Designing a minibinder against an Actinoplanes von Hippel-Lindau beta domain-containing protein

The target is the von Hippel-Lindau disease tumour suppressor beta domain-containing protein from Actinoplanes.

Target sequence: MNMLARAATAAVGVIAGTAFGACPASATIEPPRDPVPYLLVGVHRKLCGALSSQQIDQTEILLSVANRSRKPAILYWHNTSGGRESGRLIPANGTANYTTYRGHVWEVASGDGTCLSQYVIADDSTRSHIGLS

Starting binder: MEEILELIKKYDEEIYKEIKEKLEKHPKNIKWKIKDYEDETIISIIYKDEDTGKYLKYFMYFPNRN

This is the structural model for those sequences.
């Protein structure tokens, strides 16, 4: 496992000094990875996009989310127009529970709001789980 | 099947217990697949609930070590 050296090697700004002055250091610690799924139950993983929640029936579905990664994640619900709503931060090692419905779309984003993945509550599910690590 | 259960137990004991219970009660209602990709292996389990006629699907993602 190597620590990535983060020398300022480019002229940050045209005026600034340069790569020749930087002494690279060997990396000994891997940077934290963005949260990725390790366990999904009752959901379909989708690429990021403007997916709309399309509720299939009135059955309430429990959605549990467990973030076992080393970074926070933000969970958004997508409205019926495909827009993100109600961002809630799930800290590293955090969990959260929600009530949702079949056909609803939920998005996992990084702490800066960048979409990482989207999930549709399966039309035949009885419960749902998003496990991140 | 037992090899898959041992992998599941290693990664998530609560899911292991759930799947083992379903196997003991309704062994013919469970199907599984293993798909190997360059960076990960995905184990899928599909369980048919006879009371509702609906399916519950599990996806477990195992990173490959290369």

All structures and binding effects here come from computed models of the complex, not from measurement.

1. One would expect the I15→R variant to bind more weakly than the reference, meaning the best design so far, here the starting binder. The binder's I15, in helix 2, rests against target L39. Arginine brings charge to this hydrophobic contact, a likely mismatch, and no reliable complex is obtained.

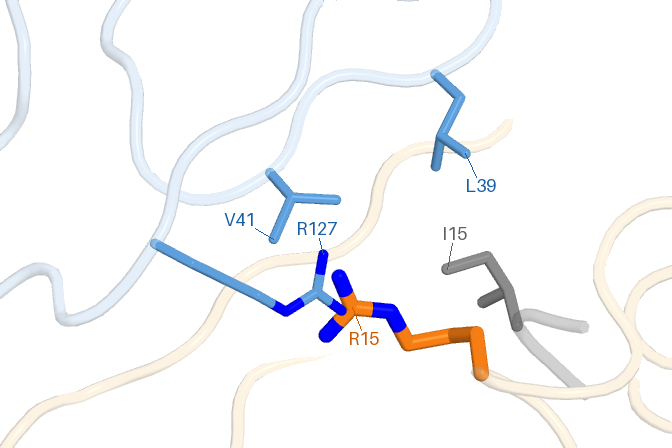
I15→R overlaid on the earlier pose near target L39, V41 and R127, with the old side chain gray, the new one orange and target residues blue. Only one of the repeated predictions is pictured each time, with dashes for its possible hydrogen bonds; the discussion ignores those that don't recur across predictions.

2. In the E18→P variant, the binder's predicted hold is weaker. The binder's E18, also in helix 2, forms a salt bridge with target R127. Proline removes the charge and may kink the helix; the binder's placement becomes uncertain.

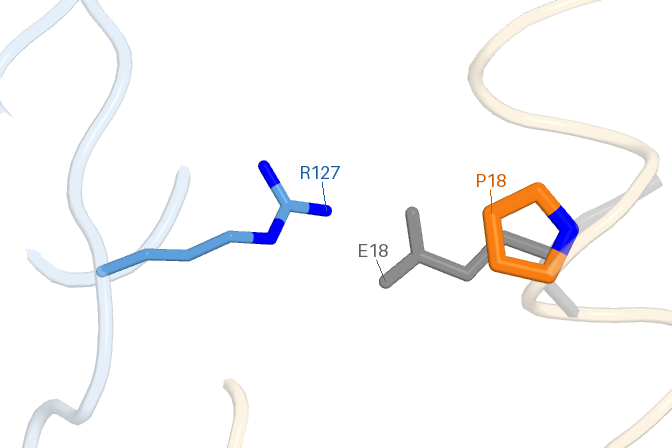
E18→P overlaid on the earlier pose, beside target R127.

3. Against the reference, the E18→V variant ranks lower for predicted binding. Again no dependable pose emerges. Valine is less disruptive to a helix than proline, so the shared loss of the salt bridge to target R127 is the simpler explanation.

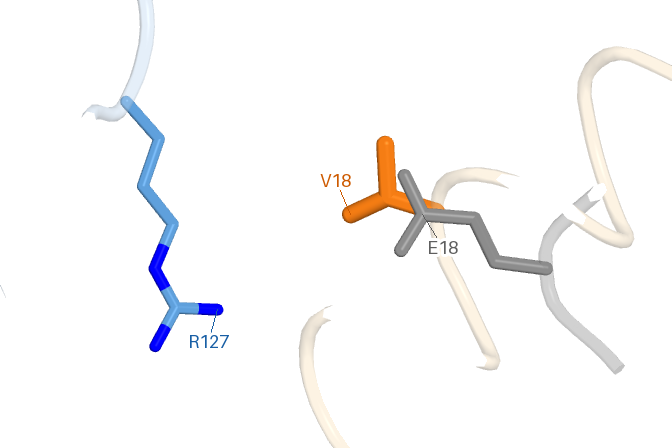
E18→V beside target R127.

4. With E40→R in place, the binder is predicted to bind more loosely. Its E40, in strand 2, pairs with target R45. Reversing the charge probably turns attraction into repulsion, and the model finds no convincing arrangement.

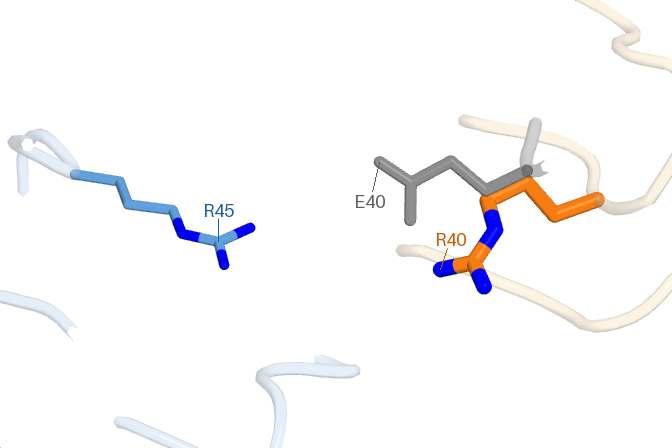
E40→R beside target R45.

5. F59→E, in binder strand 3, strongly favors predicted binding, and this variant becomes the reference. Position 59 keeps its backbone hydrogen bond with target L40 but loses the ring's packing there. The binder shifts: its D12 gives up a salt bridge to target R68, its Y11 gains packing and a backbone hydrogen bond with R68, and its I15 reaches target H129. Glutamate adds no contact of its own, so the benefit may come from this repositioning.

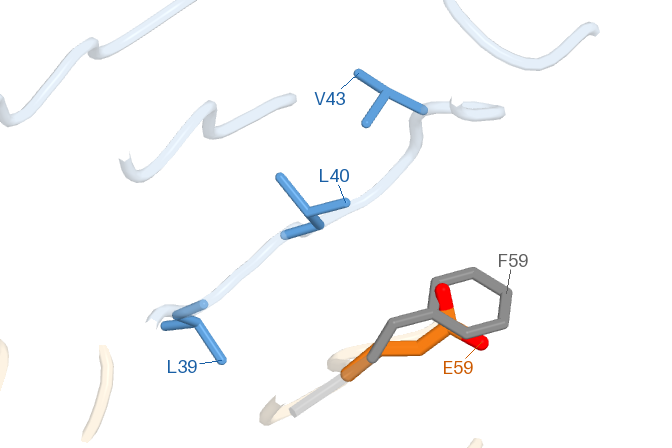
F59→E with target L39, L40 and V43.

6. One would expect the K54→R variant to bind more tightly than the reference, which it replaces. Like lysine, this strand 3 arginine touches target R102 and D124 and hydrogen-bonds to the backbone of D123. It adds a salt bridge to D124, plausibly through its longer reach and broad guanidinium group, despite the like charge of R102. The binder's E18 also gains packing against target R127.

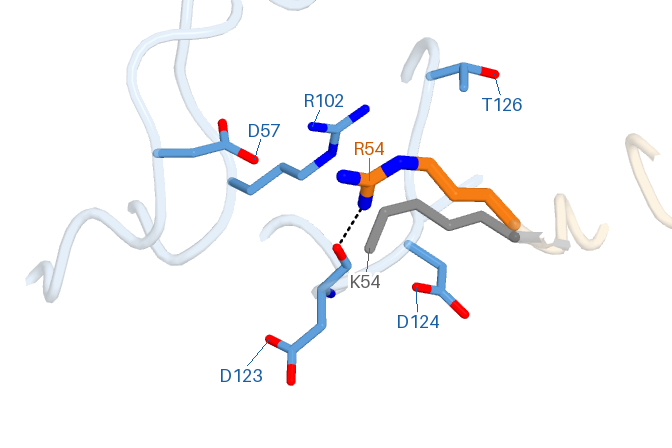
K54→R with target D57, R102, D123, D124 and T126.

7. In the L56→M/E59→P variant, the predicted hold is much weaker, with no trustworthy pose. In the reference, binder L56 lies against target V41 and R127, and E59 pairs its backbone with target L40. Proline lacks an amide hydrogen and could break that pairing, but the two changes are not separated.

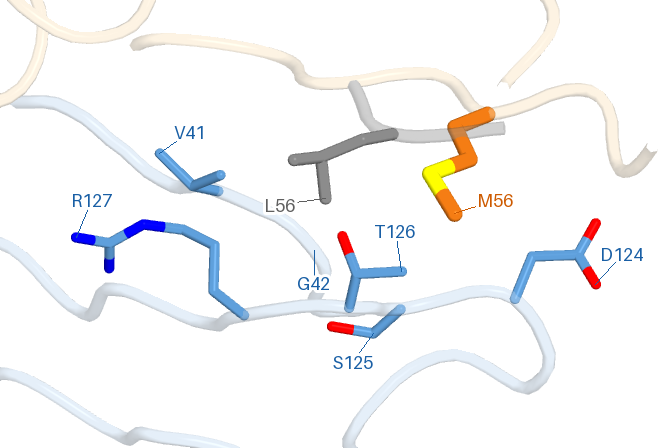
L56→M overlaid on the earlier pose, with target V41, G42 and D124 to R127.

8. The Y61→T variant ranks far below the reference for predicted binding. Threonine preserves strand 3's backbone bond with target Y38 but loses tyrosine's packing against Y38 and L40. The binder moves, and its Y11 loses contacts with target L39, R68 and H129. A small polar side chain seems poorly suited to this hydrophobic patch.

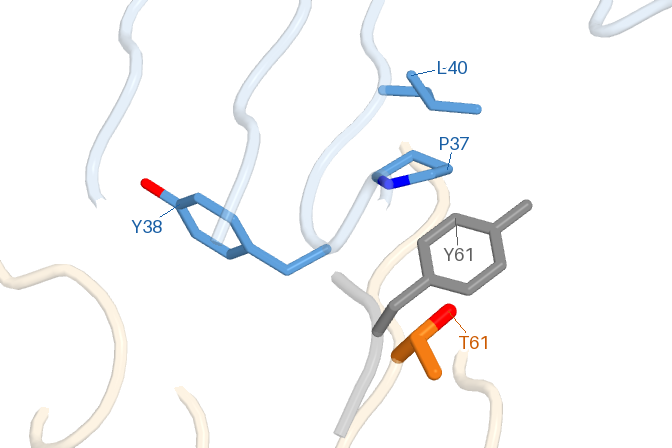
Y61→T with target P37, Y38 and L40.

9. With P63→F, the binder is expected to bind more loosely. Its P63, in strand 3, sits against target P35, whereas phenylalanine finds no stable partner. The pose changes and binder Y11 leaves target L39 and H129. Proline's compact, rigid shape may suit this loop better.

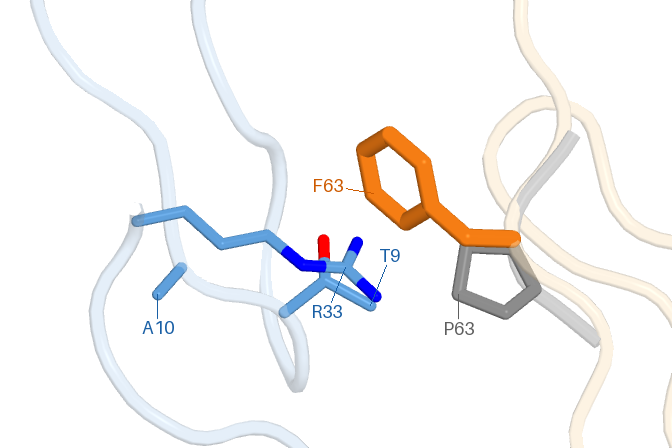
P63→F with target T9, A10 and R33, the earlier binder overlaid on the new pose.

10. F62→H, next door in strand 3, strongly disfavors predicted binding. Phenylalanine covers target P37, while the more polar histidine makes no lasting contact, suggesting a need for a hydrophobic ring. The binder shifts, and new contacts from its D12 to target L39 and R68 accompany the loss of Y11's contacts there.

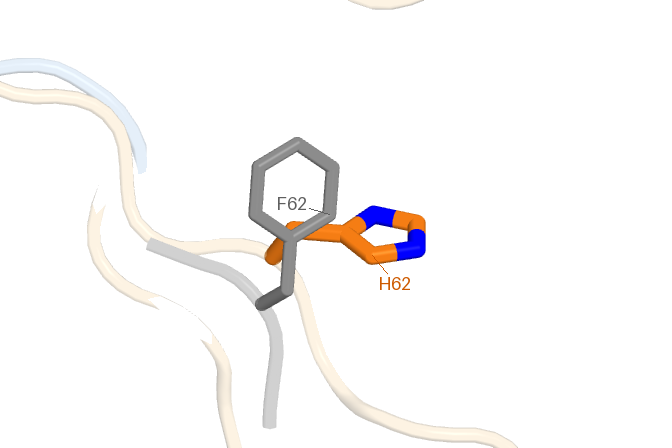
F62→H, the earlier binder overlaid on the new pose, with no target residue near enough to draw.

11. One would expect the I15→F/E40→Y variant to bind about as tightly as the reference, which stays. Binder F15 retains isoleucine's contact with target L39 but not with H129. E40 only grazes target Y38 in the present reference, and tyrosine makes no persistent contact. As the pose shifts, binder Y11 loses packing while D12 engages target Y38; these gains and losses may cancel.

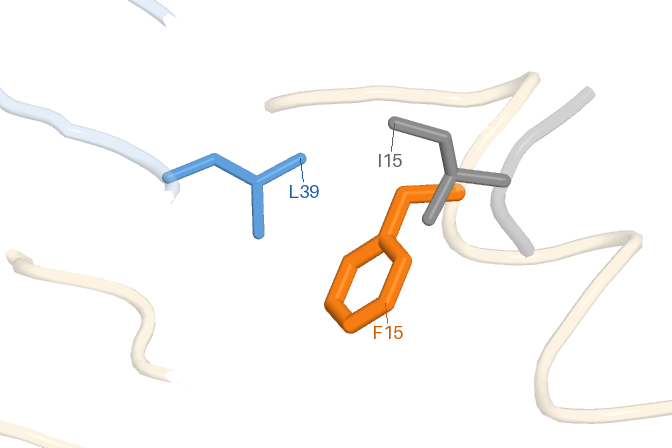
I15→F beside target L39, the earlier binder overlaid on the new pose.

12. In the Y58→F/P63→V variant, the predicted hold is much weaker. Binder F58 meets target V41 as tyrosine does, but V63 only brushes the target loop where proline rests on P35. The binder moves and its Y11 loses target H129. The local loss is at position 63, though neither change is tested alone.

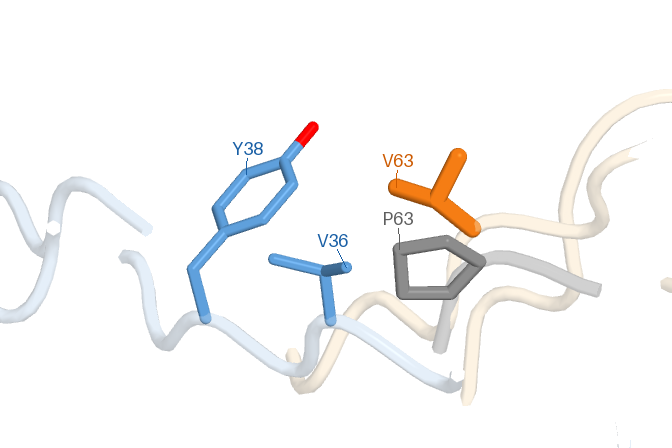
P63→V with target V36 and Y38, the earlier binder overlaid on the new pose.

13. Against the reference, the L56→I variant ranks lower for predicted binding. The binder's leucine contacts target V41 and R127, whereas isoleucine merely skims T126; binder R65 also loses packing with target D34. The two side chains are isomers, so the position of the branch probably matters.

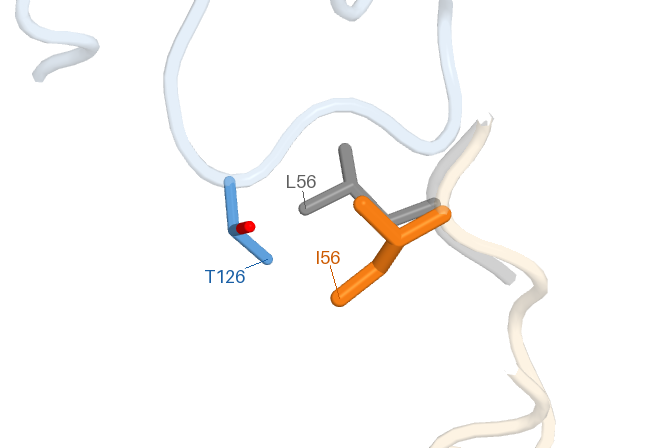
L56→I beside target T126, the earlier binder overlaid on the new pose.

14. With Y11→F/E40→L, the binder is predicted to bind far more loosely. Its Y11, in helix 1, touches target Y38, L39, R68 and H129, with hydrogen bonds to the last two. Phenylalanine, lacking the hydroxyl, keeps only the Y38 contact in a shifted pose, and binder L40 has no steady partner. Either change could be responsible.

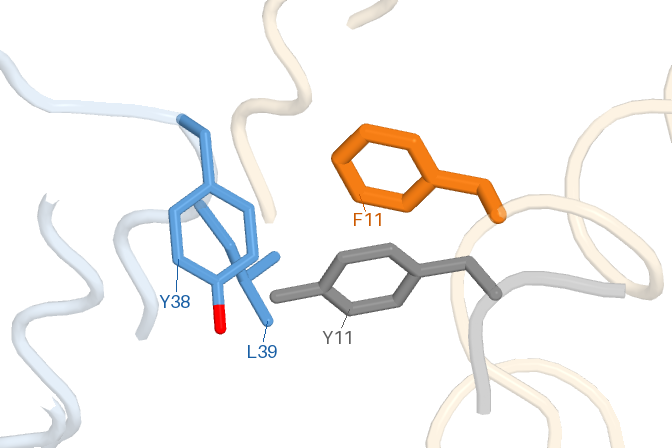
Y11→F with target Y38 and L39, the earlier binder overlaid on the new pose.

15. Y58→P strongly disfavors predicted binding, and no credible complex results. Binder Y58 lies against target V41, between K57 and E59, whose backbones bond to target G42 and L40. Proline removes the aromatic ring and probably distorts this paired strand.

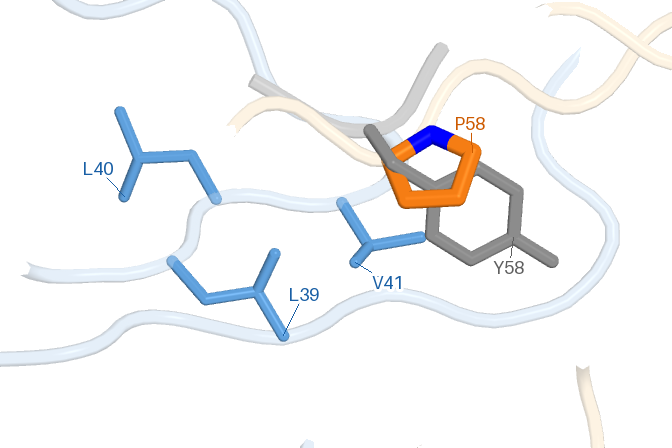
Y58→P with target L39, L40 and V41.

16. One would expect the E40→L variant to bind far more weakly than the reference. This change suffices for a large loss, so variant 14 cannot be blamed on Y11→F. Leucine loses glutamate's faint touch on target Y38, the pose shifts, and binder Y11 loses contacts with target L39, R68 and H129. The local contacts do not explain so large an effect, especially as variant 11 also lacks this glutamate.

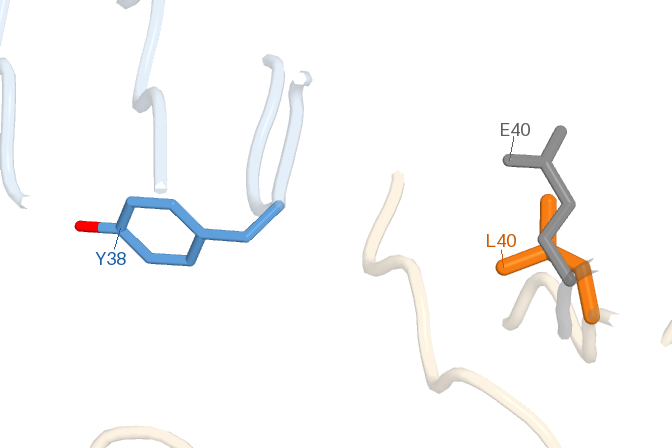
E40→L beside target Y38.

17. In the Y55→H variant, the predicted hold is essentially unchanged, and the reference stays. This strand 3 position goes from grazing target D124 to making a backbone hydrogen bond with it. Binder P63 gains packing with target V36 while E18 loses packing with target R127, perhaps an even trade.

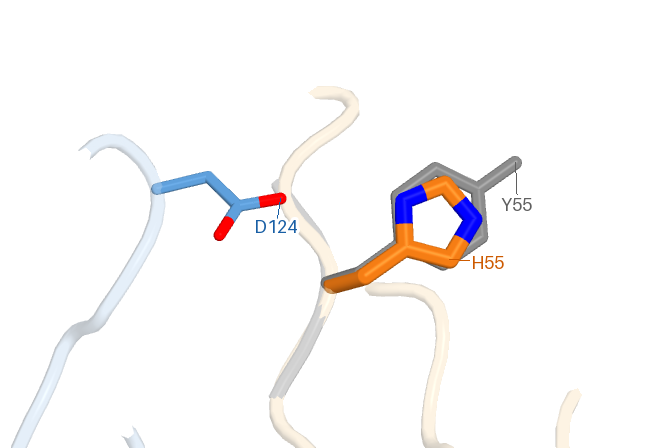
Y55→H beside target D124.

18. The Y61→V/N64→F variant ranks above the reference for predicted binding and replaces it. Binder V61 keeps both the backbone bond with target Y38 and the packing against Y38 and L40. The similarly shaped threonine loses that packing, which suggests that hydrophobicity matters more here than size. In the following loop, N64 lightly touches target P35 and F64 makes no regular contact. Binder I8 gains target L39, while M60 loses target Y38. Neither change can be credited alone.

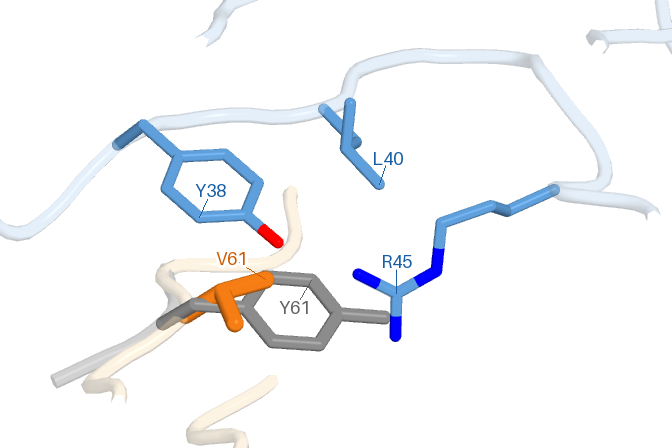
Y61→V with target Y38, L40 and R45.

19. With E40→N, the binder is expected to bind more loosely. In the new reference, its E40 again forms a salt bridge with target R45, which neutral asparagine cannot replace. Binder R65 also loses its salt bridge to target D34.

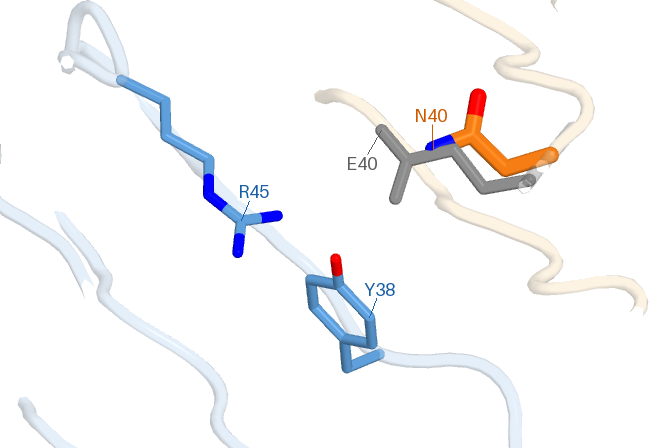
E40→N with target Y38 and R45.

The best design is variant 18, carrying K54→R/F59→E/Y61→V/N64→F. Its modelled interface is confident, and it is predicted to bind far better than the starting binder.

Final binder: MEEILELIKKYDEEIYKEIKEKLEKHPKNIKWKIKDYEDETIISIIYKDEDTGRYLKYEMVFPFRN

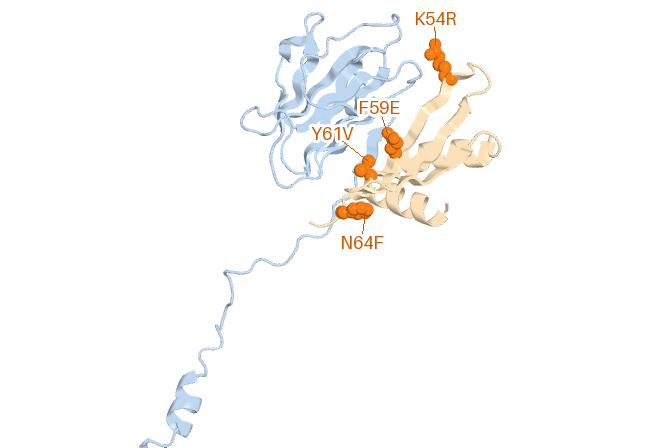
The final complex, with the target pale blue, the binder pale orange and side chains that differ from the start as orange spheres.

The predictions favor a binder strand paired with the target's Y38 to G42 segment through the backbones of binder positions 57, 59 and 61. Along it, they favor hydrophobic contacts: L56 and Y58 against target V41, M60 and F62 against target P37, V61 against target Y38 and L40, and a compact P63 near target V36. Position 59 does better with glutamate than phenylalanine, apparently indirectly.

From the helices, binder I8, Y11 and a hydrophobic residue at 15 cover target L39. Y11 also hydrogen-bonds to target R68 and H129, and its contacts erode in many weaker variants. Around this core, the models favor complementary charges: binder E18 with target R127, E40 with target R45, R54 with target D124, and R65 with target D34. They disfavor proline at binder positions 18, 58 and probably 59, arginine at 15, isoleucine at 56, threonine at 61, histidine at 62, phenylalanine at 63, and replacing either E18 or E40 on its own.